Nanobody mutations at the helical face of an HPt domain

A glutamine stands out from one helix of the target, an HPt domain-containing protein from Arthrobacter, with a hydrophobic patch on one side and acidic residues on the other. The binder was a 116-residue nanobody. All structures and binding effects described here were computed, and none was measured.

Target sequence: MAALPAAAPLVDPAALQDLGVQLDSPAVAKGFARDYTKMWDQRYRSLASALERGDLAGSMDAVLSLKTSSAMVGGLRLAQLAGELEGALRAGDMDHALSLLHDVAERGDETVDELQFSYVLWES

Starting nanobody: QVQLQESGGGLVQAGGSLRLSCAASGNVSRILVYGWYRQAPGKEREFVAGINDVDTKYADSVKGRFTISRDNAKNTVYLQMNSLKPEDTAVYYCAALLRGEVDPYWGQGTQVTVSS

Computed backbone of the complex, before any changes:
């Protein structure tokens, strides 16, 4: 698998701004960042557990949830990793899927840290 | 599981400077972000400045005048406030946000009063 492009940002700040405009509610967009932060540990643990059990259906459900939620909050690099993991699962390459788990954890932690600094800290 | 104690508030003339300190204790290894907030009488609490391991962020109203910094050895965060204006008069609160949590821990506040 080719390395991820260096140009992909960790978090695209425009994604939540665009969502706020589309929903006519900037507060709802901040709520997505808050919810993502609260749910990250559970989402990661669900994915990791399903992969470790060899549960293809559970793994697919978890990775698609991760991909969608990450894209919504502008976590582009994490969404790209989730897409790579999804591809590995569809190809039946469980070893490759497992090999991505460390990178998913690391990018997810970084994504949550950025969301907490940019959006959650400002919640009053 | 985290306690925050502000100090350094007081009365100062417009144009003057103050330095606030916030000492953290308890489970400080889990703190991801420190912030300073302020609340003037009759107004909502508002963000002033924030700091994590790599970056700082400021409210537009204080950019260029206030500086947030930290001393990790002392688990202390500072707010250097220069060119103070009467509009900066408020109770200043230190906040700490732990990794993965969405509700910060708060200090008790320190009063800053800027006279014209």
């Amino acid at each position: 698998m080719a390395a991820l492009p260096a140009a992909a940002p960790l978090v695209d700040p425009a994604a939540l701004q665009d969502l706020g405009v589309q929903l006519d509610s900037p507060a709802v967009a901040k709520g997505f960042a808050r919810d993502y932060t609260k749910m990250w540990d559970q989402r990661y643990r669900s994915l990791a557990s399903a992969l470790e059990r060899g549960d293809l259906a559970g793994s697919m459900d978890a990775v698609l949830s991760l991909k969608t939620s990450s894209a919504m909050v502008g976590g582009l690099r994490l969404a790209q990793l989730a897409g790579e993991l999804e591809g590995a699962l569809r190809a039946g390459d469980m070893d490759h899927a497992l090999s991505l788990l460390h990178d998913v954890a690391e990018r997810g932690d970084e994504t949550v840290d950025e969301l907490q600094f940019s959006y959650v800290l400002w919640e009053s | 599981q985290v306690q925050l104690q502000e100090s350094g508030g007081g009365l100062v003339q417009a144009g003057g400077s103050l330095r606030l300190s916030c000492a953290a204790s308890g489970n400080v290894s889990r703190i991801l972000v420190y912030g300073w907030y302020r609340q003037a009488p009759g107004k909502e609490r508002e963000f002033v400045a924030g700091i994590n391991d790599v970056d700082t962020k400021y409210a537009d109203s204080v950019k260029g005048r206030f500086t947030i910094s930290r001393d990790n050895a002392k688990n202390t965060v500072y707010l250097q406030m220069n060119s103070l204006k009467p509009e900066d008069t408020a109770v200043y609160y230190c906040a700490a946000l732990l990794r993965g949590e969405v509700d910060p821990y708060w200090g008790q506040g320190t009063q800053v009063t800027v006279s014209s």

Residues are numbered sequentially along each chain, not by an antibody scheme. In the starting model, the CDR3 backbone hydrogen-bonded to that glutamine, target Q116. Binder V102 lay against target R34, T37, K38 and V120, while framework Y37 and F47 met target L121. Each design was made by mutating the incumbent, the best nanobody so far.

1. N52E changed a CDR2 residue resting on target F117, and L98T a CDR3 residue whose backbone bonded to target Q116. Predicted binding dropped sharply, and the nanobody could not be placed reliably. A charge beside an aromatic ring may have been costly, or the branched threonine may have strained the loop.

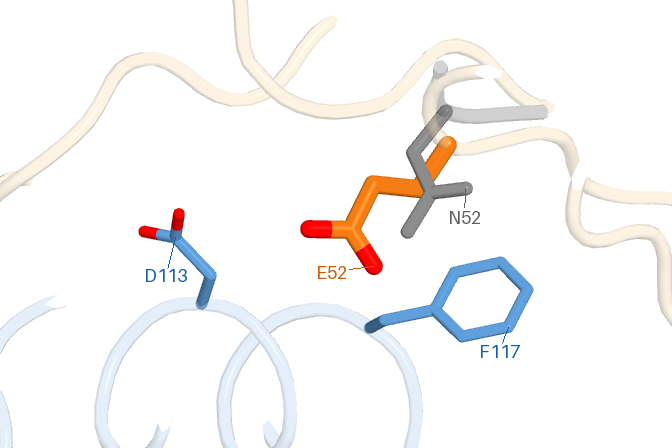
N52E near target D113 and F117, with the old side chain gray, the new one orange and target residues blue. Each close-up shows one of several predicted models, with close polar atoms joined by dashes; some don't hold up in repeat predictions, and the text doesn't count them.

2. K57V shortened a CDR2 lysine lying across target F117 and W122, while G100W replaced a CDR3 glycine bonded through its backbone to target Q116. Modelled affinity moved downward, with no dependable pose. Valine probably lacked the lysine's reach, and tryptophan may have suited the acidic surroundings poorly.

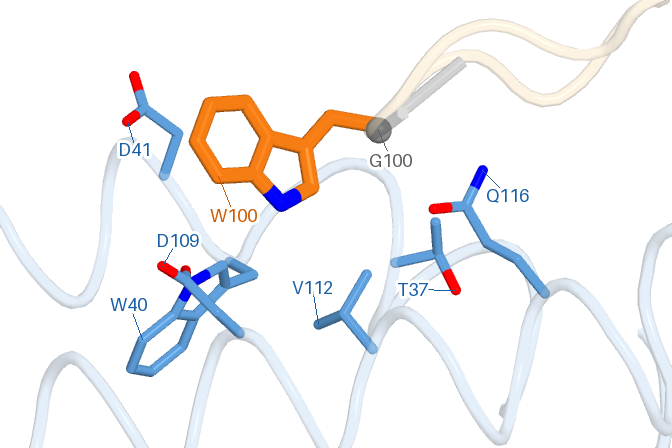
G100W with target W40, D41, D109 and Q116.

3. L32I and V33I altered CDR1, where the leucine touched target D113 and Q116 and the valine touched target F117 and L121. Relative to the incumbent, predicted binding was essentially unchanged. Binder I32 lost the Q116 contact and I33 picked one up, so the effects may have cancelled. The starting design stayed.

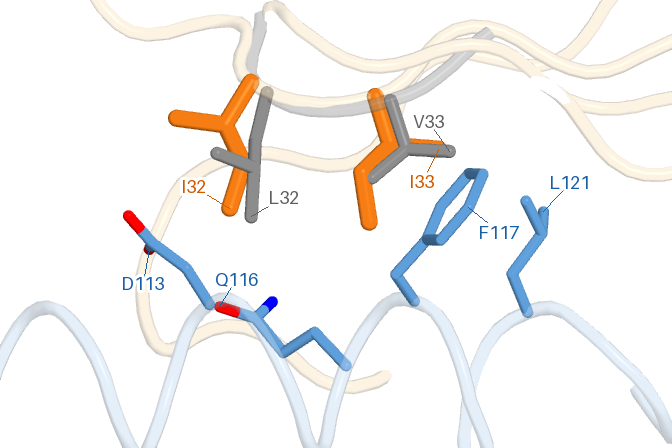
V33I and L32I with target D113, Q116, F117 and L121.

4. K57R enlarged the side chain over target F117 and W122, and D103L replaced the CDR3 aspartate paired with target R34. Computed binding fell steeply, and no trustworthy complex emerged. Leucine cannot form that salt bridge, a plausible cause, although the arginine may have contributed.

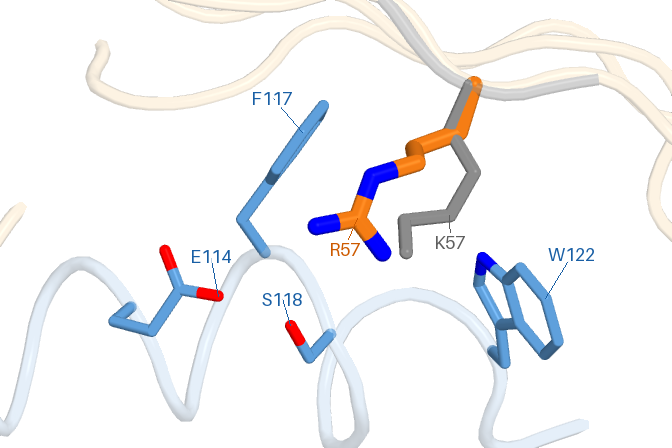
K57R laid onto the earlier design's pose, with target F117, S118 and W122.

5. V33Y put a ring where valine met target F117 and L121, and E101S changed a CDR3 residue whose backbone bonded to target Q116. Predicted affinity moved far downward, leaving the pose uncertain. Since position 33 had accepted isoleucine, tyrosine may simply have been too large.

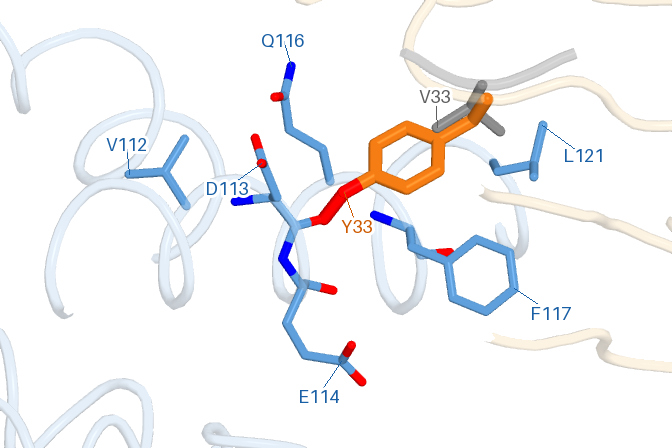
V33Y with target D113, Q116, F117 and L121.

6. K57Y replaced the lysine on target F117 and W122, and L97F the CDR3 leucine nestled among target Q116, V120 and L121. Modelled binding deteriorated badly, without a credible placement. Either rigid ring could have crowded a surface that an aliphatic chain had fitted.

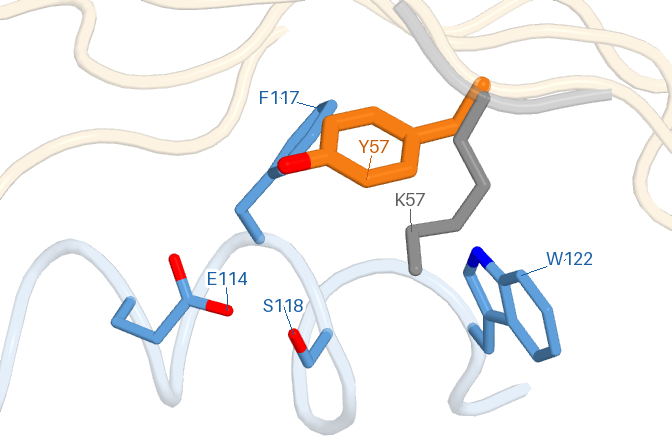
K57Y laid onto the earlier design's pose, with target F117, S118 and W122.

7. L97M changed the leucine against target Q116, V120 and L121, and G100R gave a side chain to the glycine bonded to target Q116. Predicted binding rose, and this design became the incumbent. Methionine kept the leucine's partners. Binder R100 retained the backbone bond, lay against target D41 and V112, and formed salt bridges with target D41, D109 and D113. Matching that acidic cluster was the likeliest source of the gain, though neither mutation was tested alone.

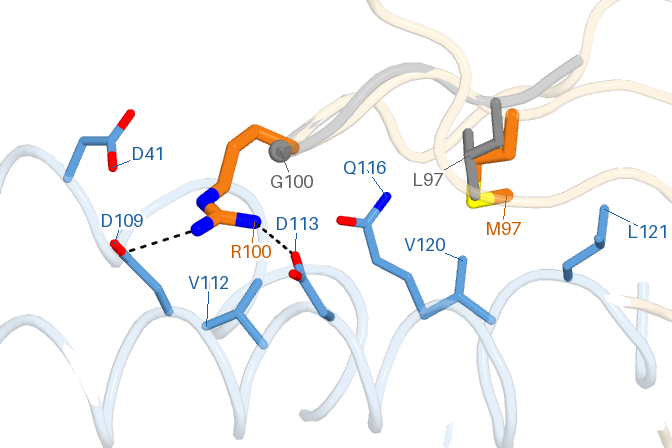
G100R and L97M with target D41, D109, D113, Q116, V120 and L121.

8. D55S changed a CDR2 residue grazing target F117, K57L replaced the lysine on target F117, S118 and W122, and R100G removed the arginine from the acidic cluster. Computed affinity moved sharply downward, and the pose became unreliable. The missing salt bridges probably mattered, but the starting design had docked with glycine there, so the other changes were also suspect.

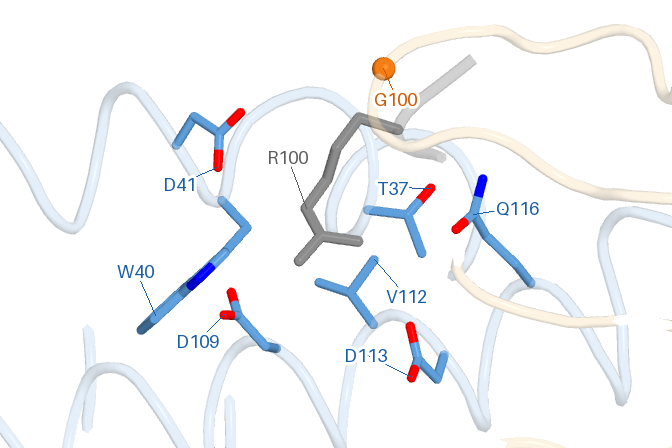
R100G with target D41, D109, V112 and D113.

9. V33I enlarged the valine on target F117 and L121, D103E lengthened the partner of target R34, and P104L replaced a CDR3 proline with no lasting target contact. Against the incumbent, predicted binding improved, and all three were carried forward. Binder I33 added target Q116, E103 kept the salt bridge, and L104 reached target S124. Extra packing may explain the gain, but no single mutation could be credited.

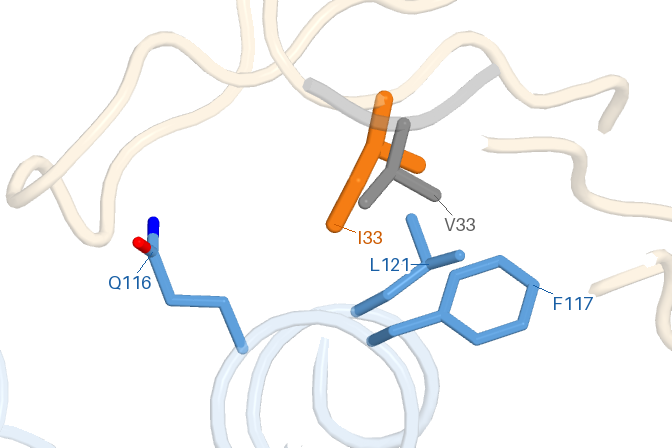
V33I with target Q116, F117 and L121.

10. Y58L changed a CDR2 tyrosine brushing target W122, E101Y a residue backbone-bonded to target Q116, and E103K the partner of target R34. Modelled binding dropped heavily. Binder Y101 kept its bond, but L58 and K103 made no persistent contact, and R100 no longer lay against target D41. Reversing the charge opposite R34 was the most obvious liability.

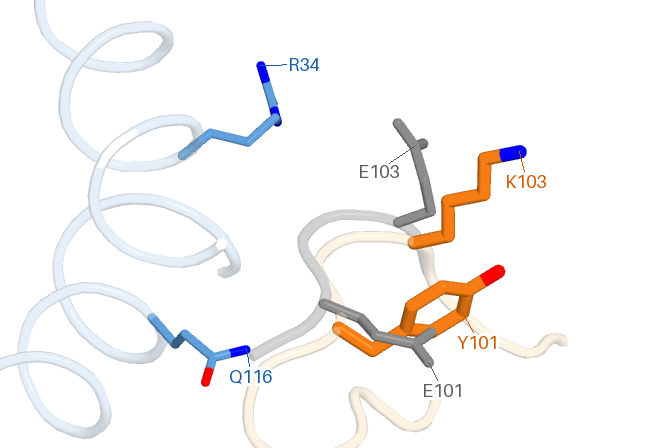
E101Y and E103K with target R34 and Q116.

11. I33V trimmed the isoleucine on target Q116, F117 and L121, while I51G and D55N changed CDR2 residues at the fringe of target F117. Predicted affinity moved downward. Binder N55 settled onto F117, but V33 and the Y37 hydrogen bond both shifted from target L121 to V120, and binder F47 lost target W122. The nanobody seemed to have slipped, perhaps because glycine loosened CDR2.

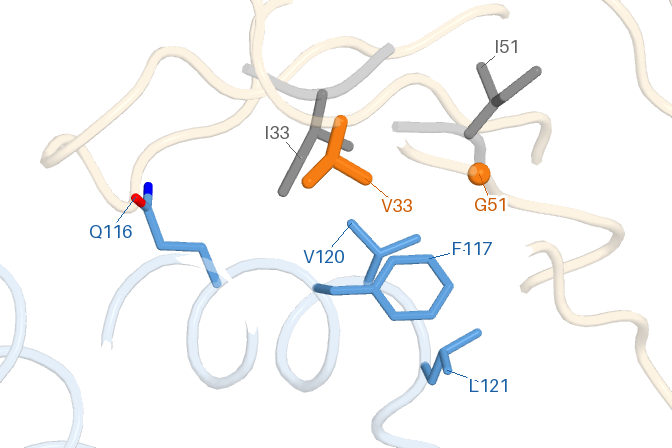
I33V and I51G with target Q116, F117, V120 and L121.

12. R99H replaced the CDR3 arginine paired with target D113, and R100P its neighbour, which engaged the acidic cluster and target W40, V112 and Q116. Computed binding deteriorated severely, with no convincing pose. Histidine is mostly uncharged, and proline lacks both charge and a backbone NH, so the loop probably lost its salt bridges and perhaps its shape.

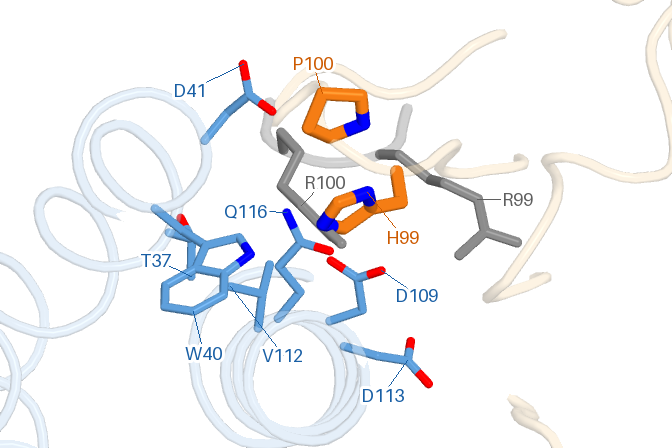
R100P and R99H with target D41, D109, D113 and Q116.

13. I33V shortened the residue on target Q116, F117 and L121, R100N replaced the arginine in the acidic cluster, and E103D shortened the partner of target R34. Predicted binding dropped a long way. Binder V33 lost Q116, while D103 still paired with R34. Binder N100 kept the backbone bond and hydrogen-bonded to target D41, but made no salt bridges. The other two mutations restored starting residues, which pointed toward the lost arginine without isolating it.

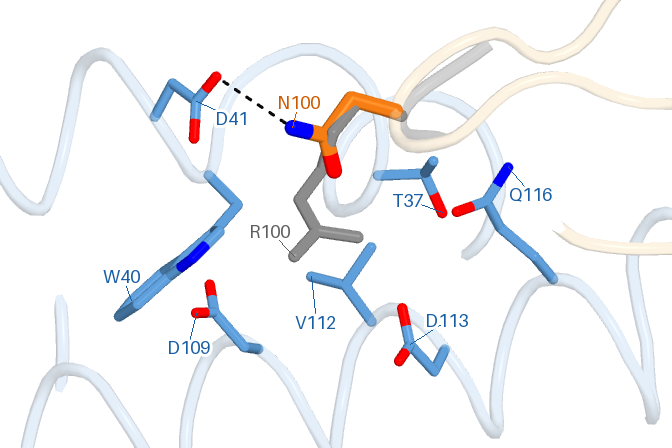
R100N with target D41, D109, D113 and Q116.

14. M97F changed the methionine on target Q116, V120 and L121, and E101F the glutamate backbone-bonded to Q116. V102Q replaced the valine against target R34, T37, K38 and V120, whose backbone also bonded to R34. Modelled affinity moved steeply downward. Binder F101 lay against R34 and Q116, but F97 and Q102 scarcely reached the target, and the E103 salt bridge disappeared. Larger side chains had apparently unseated CDR3.

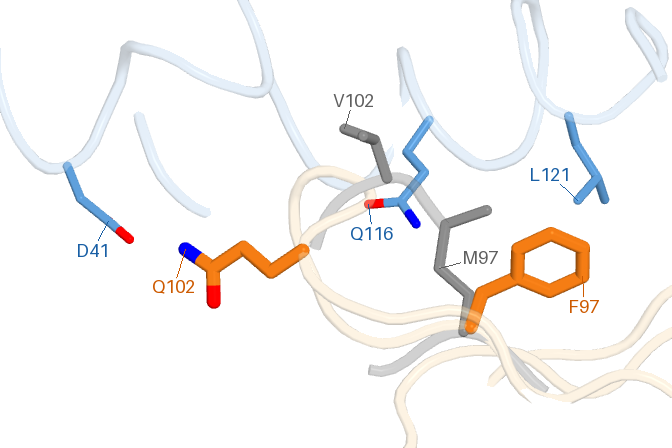
V102Q and M97F with target D41, Q116 and L121, the old binder laid onto the new pose.

15. I33T altered the isoleucine on target Q116, F117 and L121, I51P a residue skimming target F117, and E101Y the glutamate backbone-bonded to Q116. Relative to the incumbent, predicted binding deteriorated greatly, and the placement was unresolved. Threonine may have been too polar for the hydrophobic patch, or proline may have distorted CDR2.

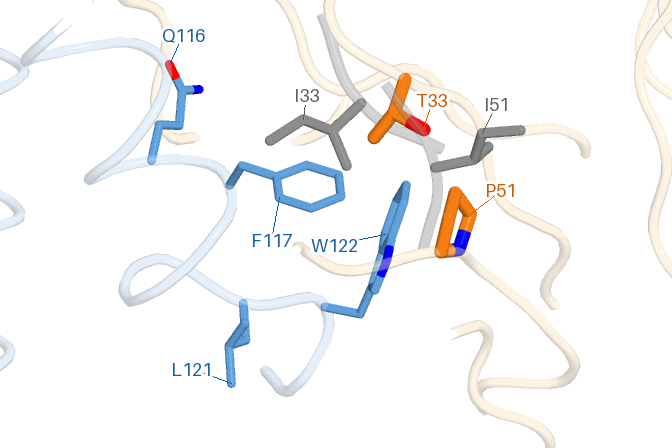
I33T and I51P with target Q116, F117, L121 and W122.

16. I51V trimmed the residue at the edge of target F117, R100I replaced the arginine among the target aspartates, and E101Y changed the glutamate backbone-bonded to target Q116. Computed binding dropped markedly, with no reliable pose. Isoleucine offered the carboxylates no partner, although the tyrosine, present only in designs that fared badly, may have shared the blame.

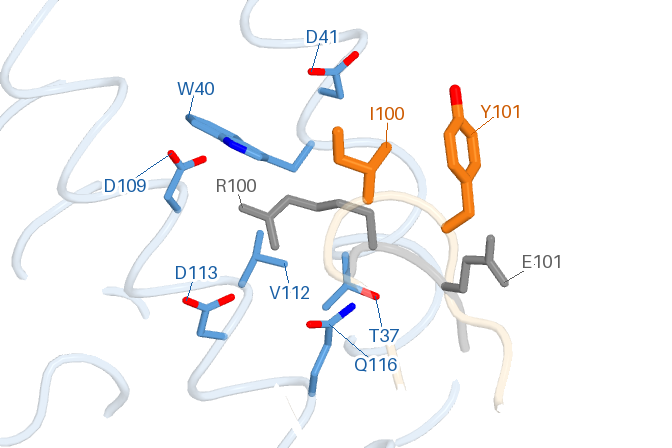
R100I and E101Y with target D41, D109, D113 and Q116.

17. G50I added bulk to a CDR2 glycine just within reach of target F117 and L121, and Y58V replaced the tyrosine brushing target W122. Predicted affinity hardly moved, and the incumbent stayed. Binder I50 lay against target F117, V120 and L121, but binder I33 and Y37 lost their hold on L121, and V58 made no lasting contact. New packing seemed to have been traded for old.

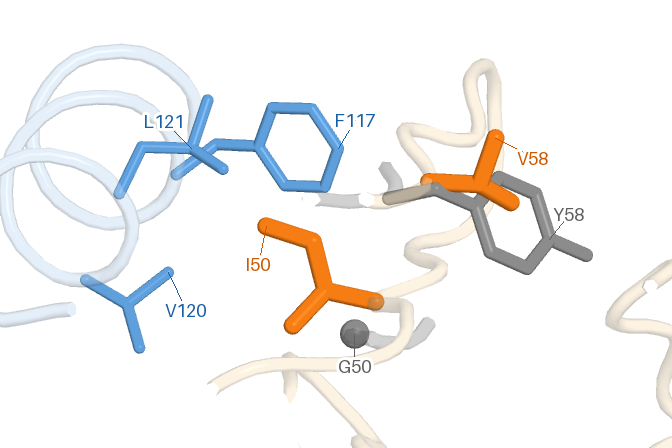
G50I and Y58V with target F117, V120 and L121.

18. L32E replaced the leucine on target D113 and Q116, and G50N the glycine near target F117 and L121. Modelled binding deteriorated sharply. Binder N50 touched F117 and bonded to its backbone, but binder Y37 lost L121. Binder E32 sat close to D113, whose salt bridge with binder R99 vanished, suggesting that the added negative charge disrupted this region.

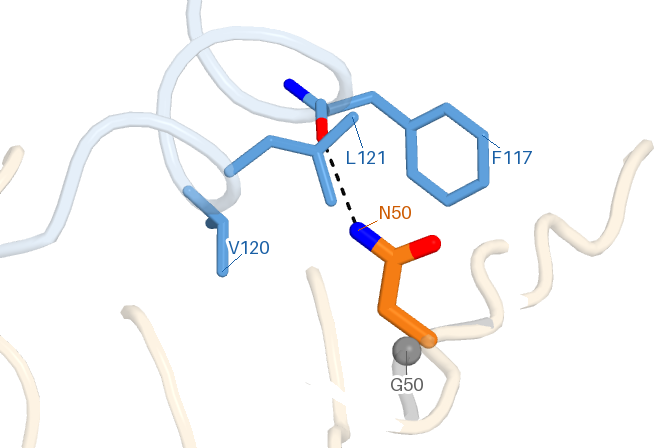
G50N with target F117, V120 and L121.

The best nanobody was design 9, carrying V33I, L97M, G100R, D103E and P104L. It was predicted to bind far better than the start, although confidence in its interface was only moderate.

Final nanobody: QVQLQESGGGLVQAGGSLRLSCAASGNVSRILIYGWYRQAPGKEREFVAGINDVDTKYADSVKGRFTISRDNAKNTVYLQMNSLKPEDTAVYYCAAMLRREVELYWGQGTQVTVSS

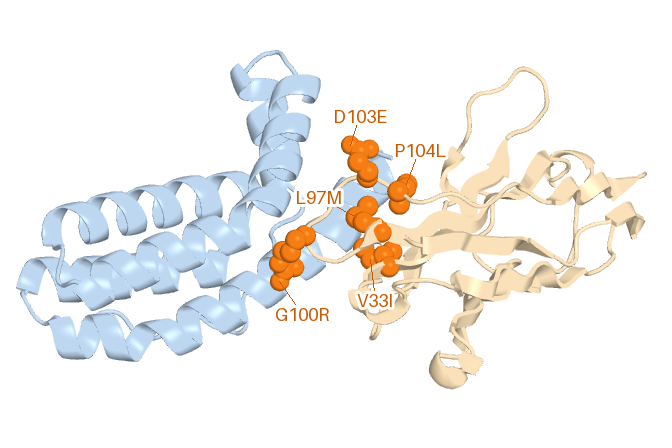
The final complex, with the target pale blue, the binder pale orange and side chains that differ from the start as orange spheres.

For this target, the predictions favored a CDR3 whose backbone at positions 98, 100 and 101 bonded to target Q116, with charges matched on either side. That meant arginines at binder 99 and 100 for the cluster of target D41, D109 and D113, and an acidic residue at binder 103 for target R34. Binder V102 fitted compactly beside R34, and L104 extended the interface to target S124.

Around target F117, V120 and L121, the predictions favored medium aliphatic side chains, isoleucine at binder 33 and methionine at 97, supported by framework Y37 and F47. Binder N52 and K57 covered F117, and every design replacing either fared worse. The changes to avoid appeared to be rings at binder 33, 97 or 101, glutamine at 102, negative charge at 32, proline or glycine at 51, and loss of the charge at 100 or 103. Because mutations always came in groups, each of these preferences remains an inference.